The target was Bacteriophage N4 adsorption protein B, from Crateriforma.

Target sequence: MYIPFELIDRGMVSSDQLVQALRHQVALRKPVGQLAVDNQMMRMGEVFDVLAQQRDLAQSSDTRLPFGRVAIQMGYLNRAQLGELMLQQLDQTPGVDEVLVDEGVLDAEVLVGPRRARPDNNDVSGQSA

Starting binder sequence: MKKDLDEAAEELLDAILDGEDFDFKELVKKFEKLAKKYGFKSAMELLEKLEKEGDSGLLIKLFRSIYRQ

Modelled complex:
Amino acid sequence: MYIPFELIDRGMVSSDQLVQALRHQVALRKPVGQLAVDNQMMRMGEVFDVLAQQRDLAQSSDTRLPFGRVAIQMGYLNRAQLGELMLQQLDQTPGVDEVLVDEGVLDAEVLVGPRRARPDNNDVSGQSA
Amino acid sequence: MKKDLDEAAEELLDAILDGEDFDFKELVKKFEKLAKKYGFKSAMELLEKLEKEGDSGLLIKLFRSIYRQ
Repeated sequence: MYIPFELIDRGMVSSDQLVQALRHQVALRKPVGQLAVDNQMMRMGEVFDVLAQQRDLAQSSDTRLPFGRVAIQMGYLNRAQLGELMLQQLDQTPGVDEVLVDEGVLDAEVLVGPRRARPDNNDVSGQSA
Repeated sequence: MKKDLDEAAEELLDAILDGEDFDFKELVKKFEKLAKKYGFKSAMELLEKLEKEGDSGLLIKLFRSIYRQ
């Protein structure tokens, strides 16, 4: 299940809160090219080469290839390297539920999973006191 | 069956690596379509088969990470 829609469906967040959290999440996401330089898999000049080629390919066709695919075509990355960079990107970016906790919209106990809120229910001081 | 599983793994990985700009909802739909193409009831069934019989640790990690976004 795609978690953001479940959170709305259960009334745990509003649509506006979700949109803001998703925008925040995207802003936290490091580009693959930056990660490639950080991991010493590409030099900055090679990143610019890929960006320029990506632009040229988009102008000559209606298909825009993503950065990583073009980097592989130009020989700057291989598929395993790209997969590791994407995994790092996903791992470094908080999930939308974590962003919502950081914004004070959700409690941290809810982040264990939408279905796991019950194990922590009795620890909520406002209800069980 | 071994070759079919390897082909399925390659198509899943291609979809992920091409999905850098994809809406993750659409990417998940593509996973379900690929699983059906290779005779599985769901993308999760295909993933479990790959985890048990294939050695695609990176693919497994990427797949699971996408479902948590």

Every structure here was computed, and every statement about binding is a prediction from those models, not a measurement.

The first variant made two changes to the binder, D18->S and Q69->M. The predicted outcome was a steep decline in binding. D18, in helix 1, had formed a salt bridge with target R69, while the binder's terminal Q69 had hydrogen-bonded to target Q25 and rested against L90. Serine lacks the charge and methionine the amide, so either could have mattered, but no reliable complex emerged to tell them apart.

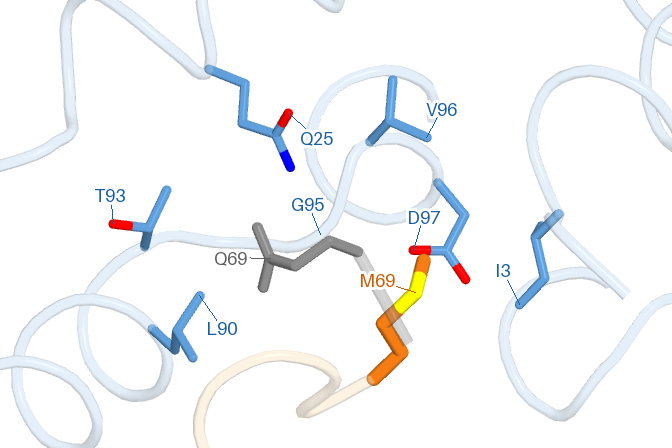
Q69->M near target Q25, L90 and T93, with the old side chain gray, the new one orange and target residues blue. The close-ups each come from a single predicted structure, whose polar contacts are dashed; a bond that most other predictions lack is treated as absent in the text.

Owing to L13->A, D18->S and E20->R, the modelled complex weakened greatly. L13 had only grazed target R79, but the binder's loop residue E20 had hydrogen-bonded to the backbone of target F67 and G68. The binder could not be placed with confidence. Removing two acids and adding an arginine plausibly suited this arginine-rich surface poorly.

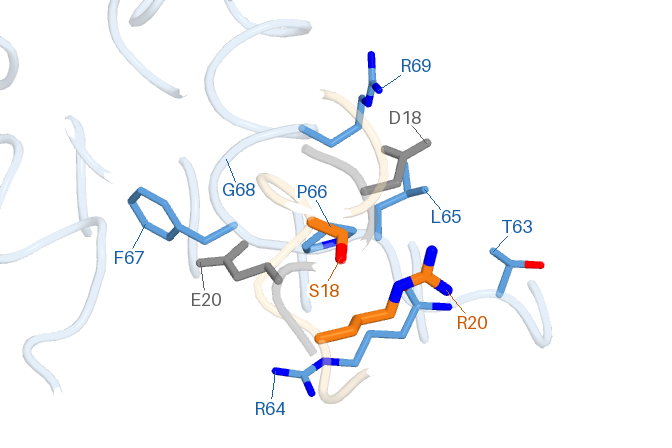
E20->R and D18->S beside target P66, F67, G68 and R69.

The bottom line on D23->T and Q69->K was improved predicted binding. D23, in a binder loop, had lacked a steady partner, whereas threonine, with its methyl group, lay against target L22 and V26. K69 hydrogen-bonded to target Q25 and to the backbone of L90, T93 and V96. Elsewhere, the binder's E20 gained a hydrogen bond to target R29, and its K25 one to Y2. Either mutation may have driven the gain, and both entered the working design.

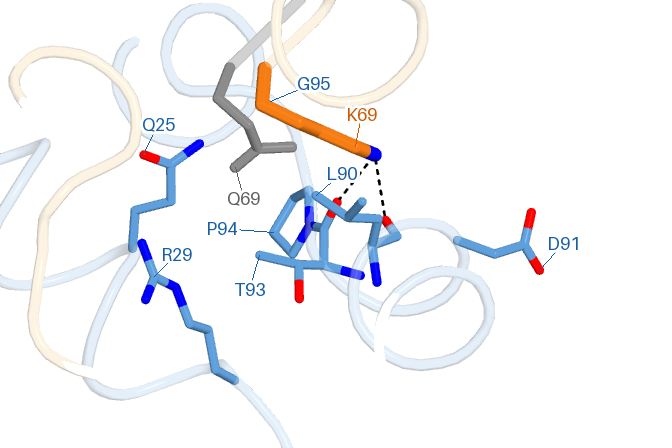
Q69->K among target Q25, L90, T93 and P94.

The D14->E, F24->V and Y67->F mutations severely compromised predicted affinity. The binder's D14 had paired with target R79, F24 in helix 2 had lain against Q25, R29 and L90, and Y67 in helix 4 had touched Y2. With no dependable model of the complex, the cause stayed unresolved.

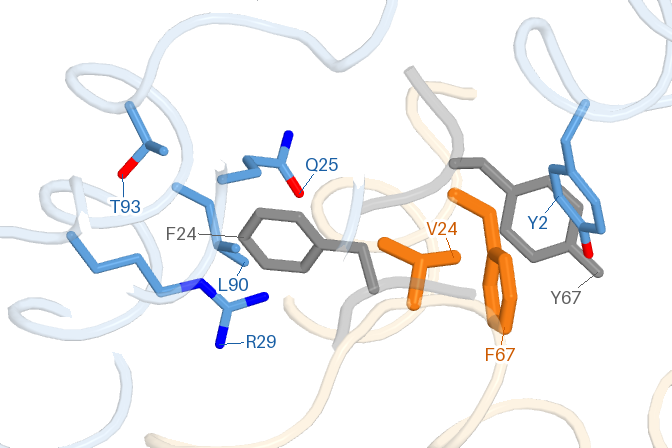
F24->V and Y67->F near target Y2, Q25, R29 and L90.

With L13->F, D14->E and S65->M, the target was expected to be held about as tightly as before. The larger F13 settled against target R79, E14 bridged to both R69 and R79, and M65 extended the old serine's contact with L90 to L87 and D91. The added contacts brought no clear benefit, and the working design stayed as it was.

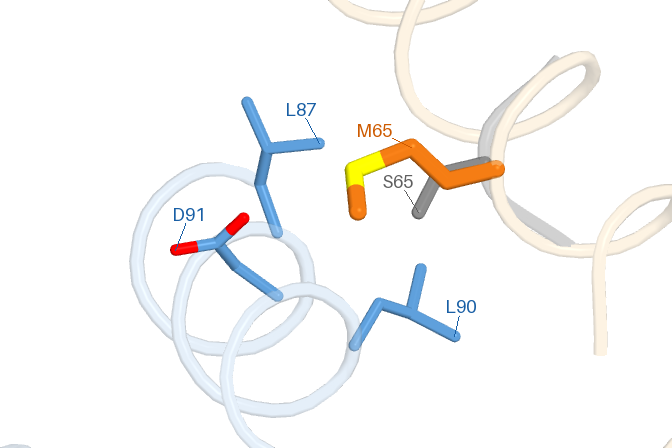
S65->M beside target L87, L90 and D91.

Next came L13->D and E20->M, and predicted binding worsened sharply. No trustworthy arrangement was found. Methionine could not reproduce the hydrogen bonds from the binder's E20 carboxylate to the target backbone at F67 and G68, and aspartate put a charge at a formerly hydrophobic position in helix 1. Either might have been responsible.

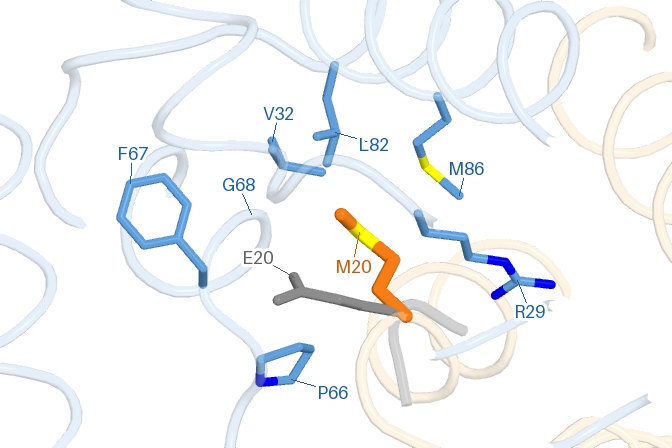
E20->M near target R29, P66, F67 and G68.

The binder then received K29->A and K69->I, and the outcome was a large predicted decline. K29 had touched target F5, and K69 had hydrogen-bonded around L90 and T93. Neither replacement kept a steady contact, the binder shifted, and its F24 left target Q25, R29 and L90. Losing the lysine's polar tip may have released the binder's end, though the alanine could also have contributed.

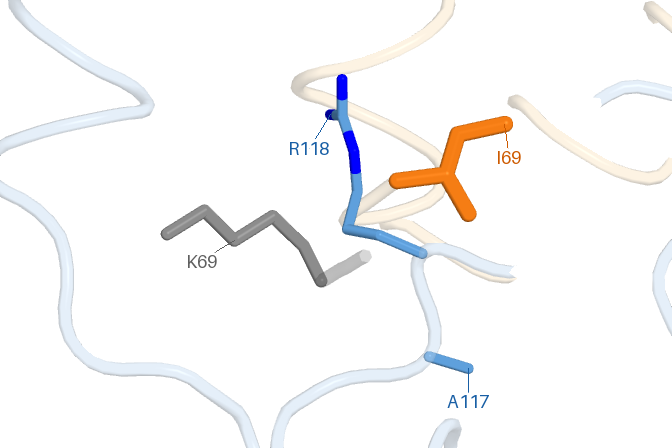
K69->I, shown with target A117 and R118.

Owing to D14->E, F22->W and Y67->V, the complex was predicted to weaken considerably. E14 paired with target R69 instead of R79, and the small V67 lost the tyrosine's contact with Y2. W22 kept its backbone hydrogen bond to target R29, but the binder's L17 came away from R79. Since E14 had appeared in a neutral variant, it seemed unlikely to explain the loss alone.

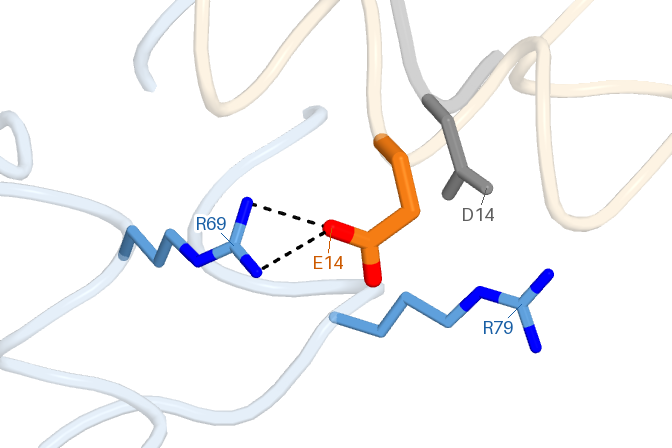
D14->E with target R69 and R79.

For D18->E, K25->M and L58->K, the bottom line was far poorer predicted binding. D18 had paired with target R69, K25 had lain along Y2, F5 and L22, and L58 in helix 4 had covered G83 and L87. A lysine on that last, nonpolar patch was a plausible liability, but the model offered no convincing complex in which to check.

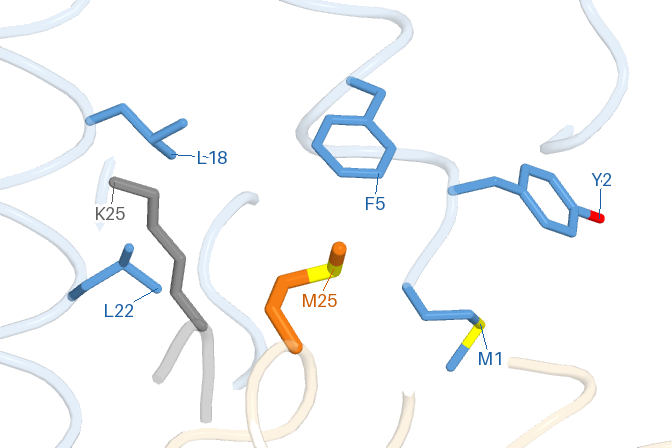
K25->M near target Y2, F5 and L22.

The L17->I and D21->E mutations badly compromised modelled affinity. L17 had fitted against target R79 and L82, and D21 had formed a salt bridge with R64. Both replacements kept the chemistry and changed only branching or length, yet the binder's placement became uncertain. Exact shape may therefore matter at one or both positions.

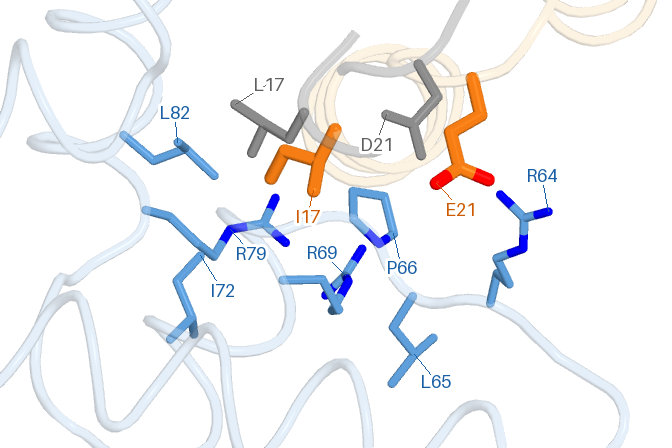
L17->I and D21->E near target R64, R79 and L82.

Had D18->N, V28->L and I66->L been adopted, the predicted hold on the target would have been much weaker. Asparagine removed the charge that had paired with target R69, while the leucines reshaped side chains that had touched Y2 and L90. No credible complex resulted. Every variant altering the binder's D18 had fared badly, though always alongside other mutations.

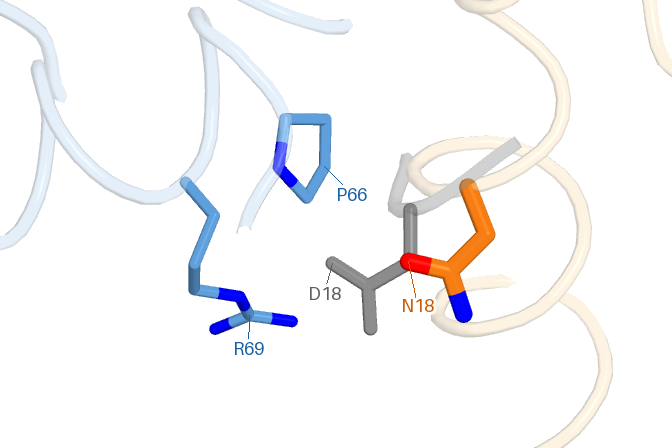
D18->N beside target P66 and R69.

When L13->Y, L58->F and L62->Q were tried, modelled binding worsened greatly. The binder's L58 and L62 had covered target G83, M86 and L87. A polar glutamine probably suited that greasy surface poorly, and the new rings at 13 and 58 may have been hard to accommodate, but the binding geometry was too uncertain to say.

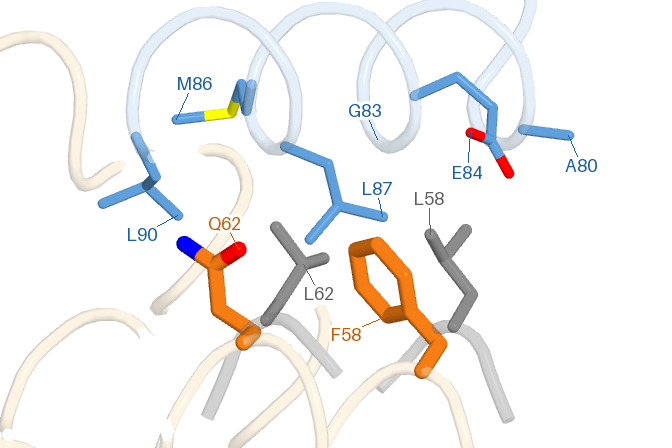
L62->Q and L58->F facing target G83, M86 and L87.

Another variant carried L13->F, F24->V and K25->L. The predicted outcome was an improvement. F13 lay against target R79 and G83, where glycine leaves room for a ring. V24 gave up the phenylalanine's contacts for target Y2. L25 lost the hydrogen bond to Y2 but kept the contacts with Y2, F5 and L22, now without a charge against those largely hydrophobic side chains. The binder's D21 also lost its salt bridge to target R64. F13 had appeared in a neutral variant and V24 in a poor one, so the benefit may have come from L25 or from the combination. All three joined the working design.

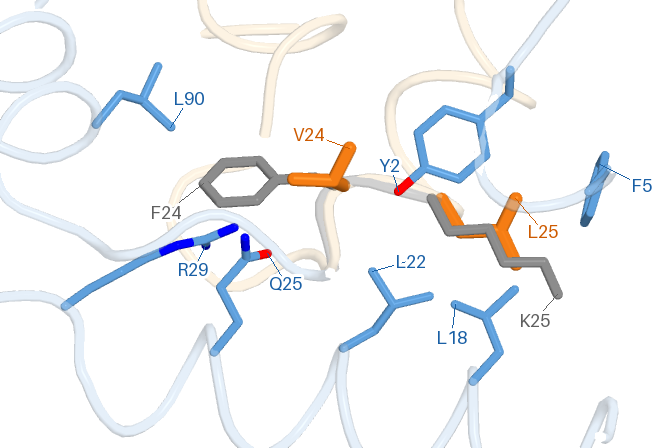
K25->L and F24->V near target Y2, F5 and L22.

Owing to E20->D, D21->N and F22->Y, the predicted complex weakened substantially. E20 had touched target V32 and P66 and hydrogen-bonded to R29 and G68, whereas the shorter aspartate held nothing steadily. The binder shifted, bringing N21 to target L22 and Y22 to V19, while its T23 left L22 and V26. This suggested that charge alone was insufficient at position 20, although its neighbours had changed too.

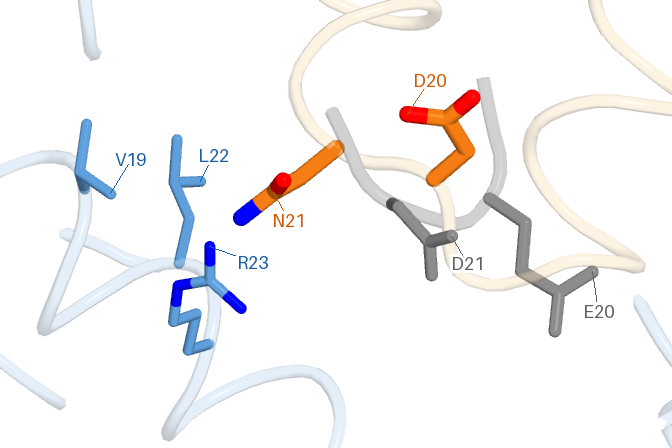
E20->D and D21->N with target V19, L22 and R23.

The bottom line on L58->A and I66->V was poorer predicted binding. Alanine lost the leucine's contacts with target A80, G83 and E84, and valine only brushed L90, where isoleucine had sat firmly. Trimming these helix 4 side chains probably left the interface less well filled.

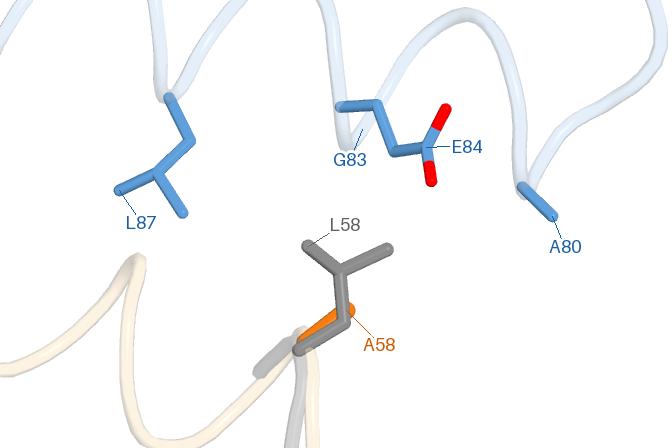
L58->A opposite target A80, G83, E84 and L87.

The K30->A and Y67->F mutations left predicted affinity about the same. Binder position 30 had no steady partner before or after, and position 67 went from grazing target M1 to grazing Y2. Both appeared peripheral in this design, and neither mutation was kept.

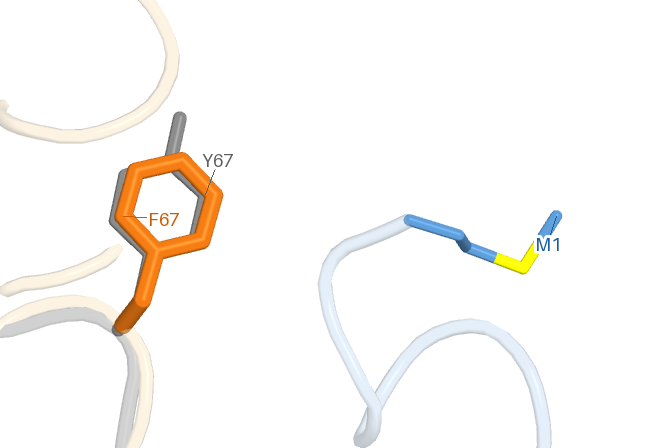
Y67->F beside target M1.

With E10->I, L62->P and R68->M, the target was expected to be held far more weakly. Isoleucine gave up the salt bridge from the binder's E10 to target R79. Proline kept the contact with target M86 but lost G83 and L87, and may also have distorted helix 4. Position 68 had no steady contact in either form, making the other two mutations likelier causes.

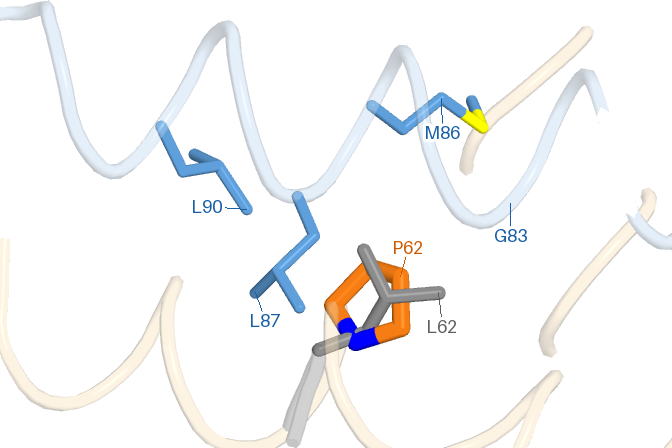
L62->P facing target G83, M86 and L87.

Then came L17->D and E20->H, and predicted binding fell steeply. The binder shifted, with D17 leaving target R79 and L82 to hydrogen-bond to the backbone of G68 and R69, while H20 kept only the backbone bond to R29. The binder's D14 and D18 lost their salt bridges to target R79 and R69. The new hydrogen bonds apparently did not make up for these losses.

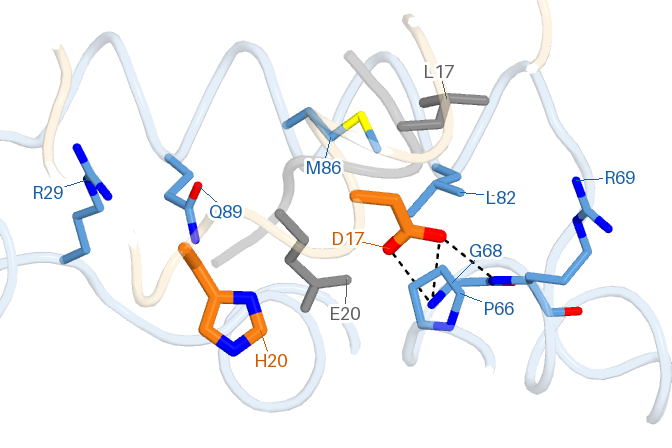
L17->D and E20->H near target R29, P66, G68, R69 and L82.

The binder was also given L17->A and E20->Y, and the outcome was a large predicted decline. Alanine made only glancing contacts where leucine had met target R79 and L82. Tyrosine kept target R29 and P66 but lost the hydrogen bond to G68, and the binder's F13 and L62 both slipped off G83. Lost bulk and a lost carboxylate could each have loosened the fit.

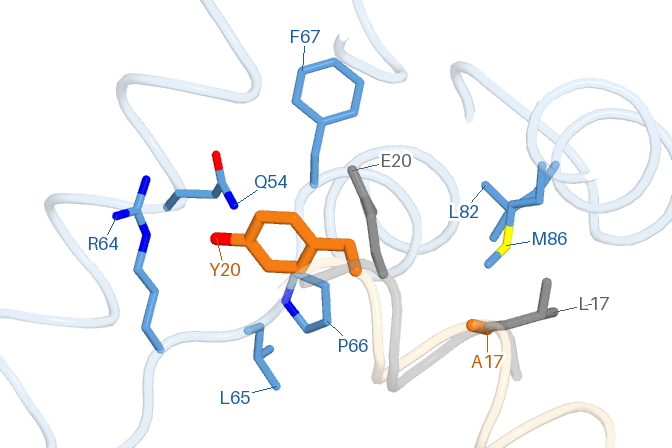
E20->Y and L17->A near target P66, F67, L82 and M86.

The best design overall combined D23->T and Q69->K with L13->F, F24->V and K25->L. It had a confidently modelled interface and was predicted to bind far better than the starting binder.

Final binder sequence: MKKDLDEAAEELFDAILDGEDFTVLELVKKFEKLAKKYGFKSAMELLEKLEKEGDSGLLIKLFRSIYRK

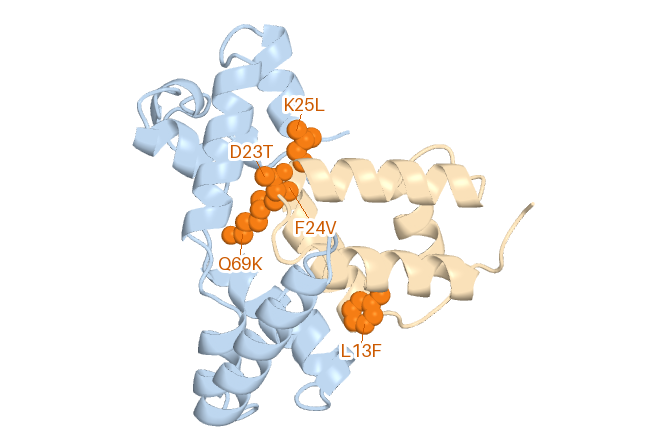
The whole final complex, with the target pale blue, the binder pale orange and side chains that differ from the start as orange spheres.

Because mutations always came in groups, the lessons for individual positions remained inferences. The predictions favored acids at binder positions 10, 14 and 18, facing target R79 and R69, and a glutamate at 20 that could reach the backbone of target G68. They favored hydrophobic bulk along the target helix from R79 to L90, supplied by the binder's F13, I16, L17, L58, L62 and I66. At the target's Y2, F5, L22 and V26 patch, they favored the binder's T23, V24 and L25 together, and at the binder's end, a lysine hydrogen-bonding to the target backbone near L90 and T93.

The predictions disfavored variants that removed those acids, replaced E20 or L17 even conservatively, made K69 nonpolar, or put small, polar or helix-breaking residues on the contact face of helix 4. Extra contacts alone did not guarantee better predicted binding.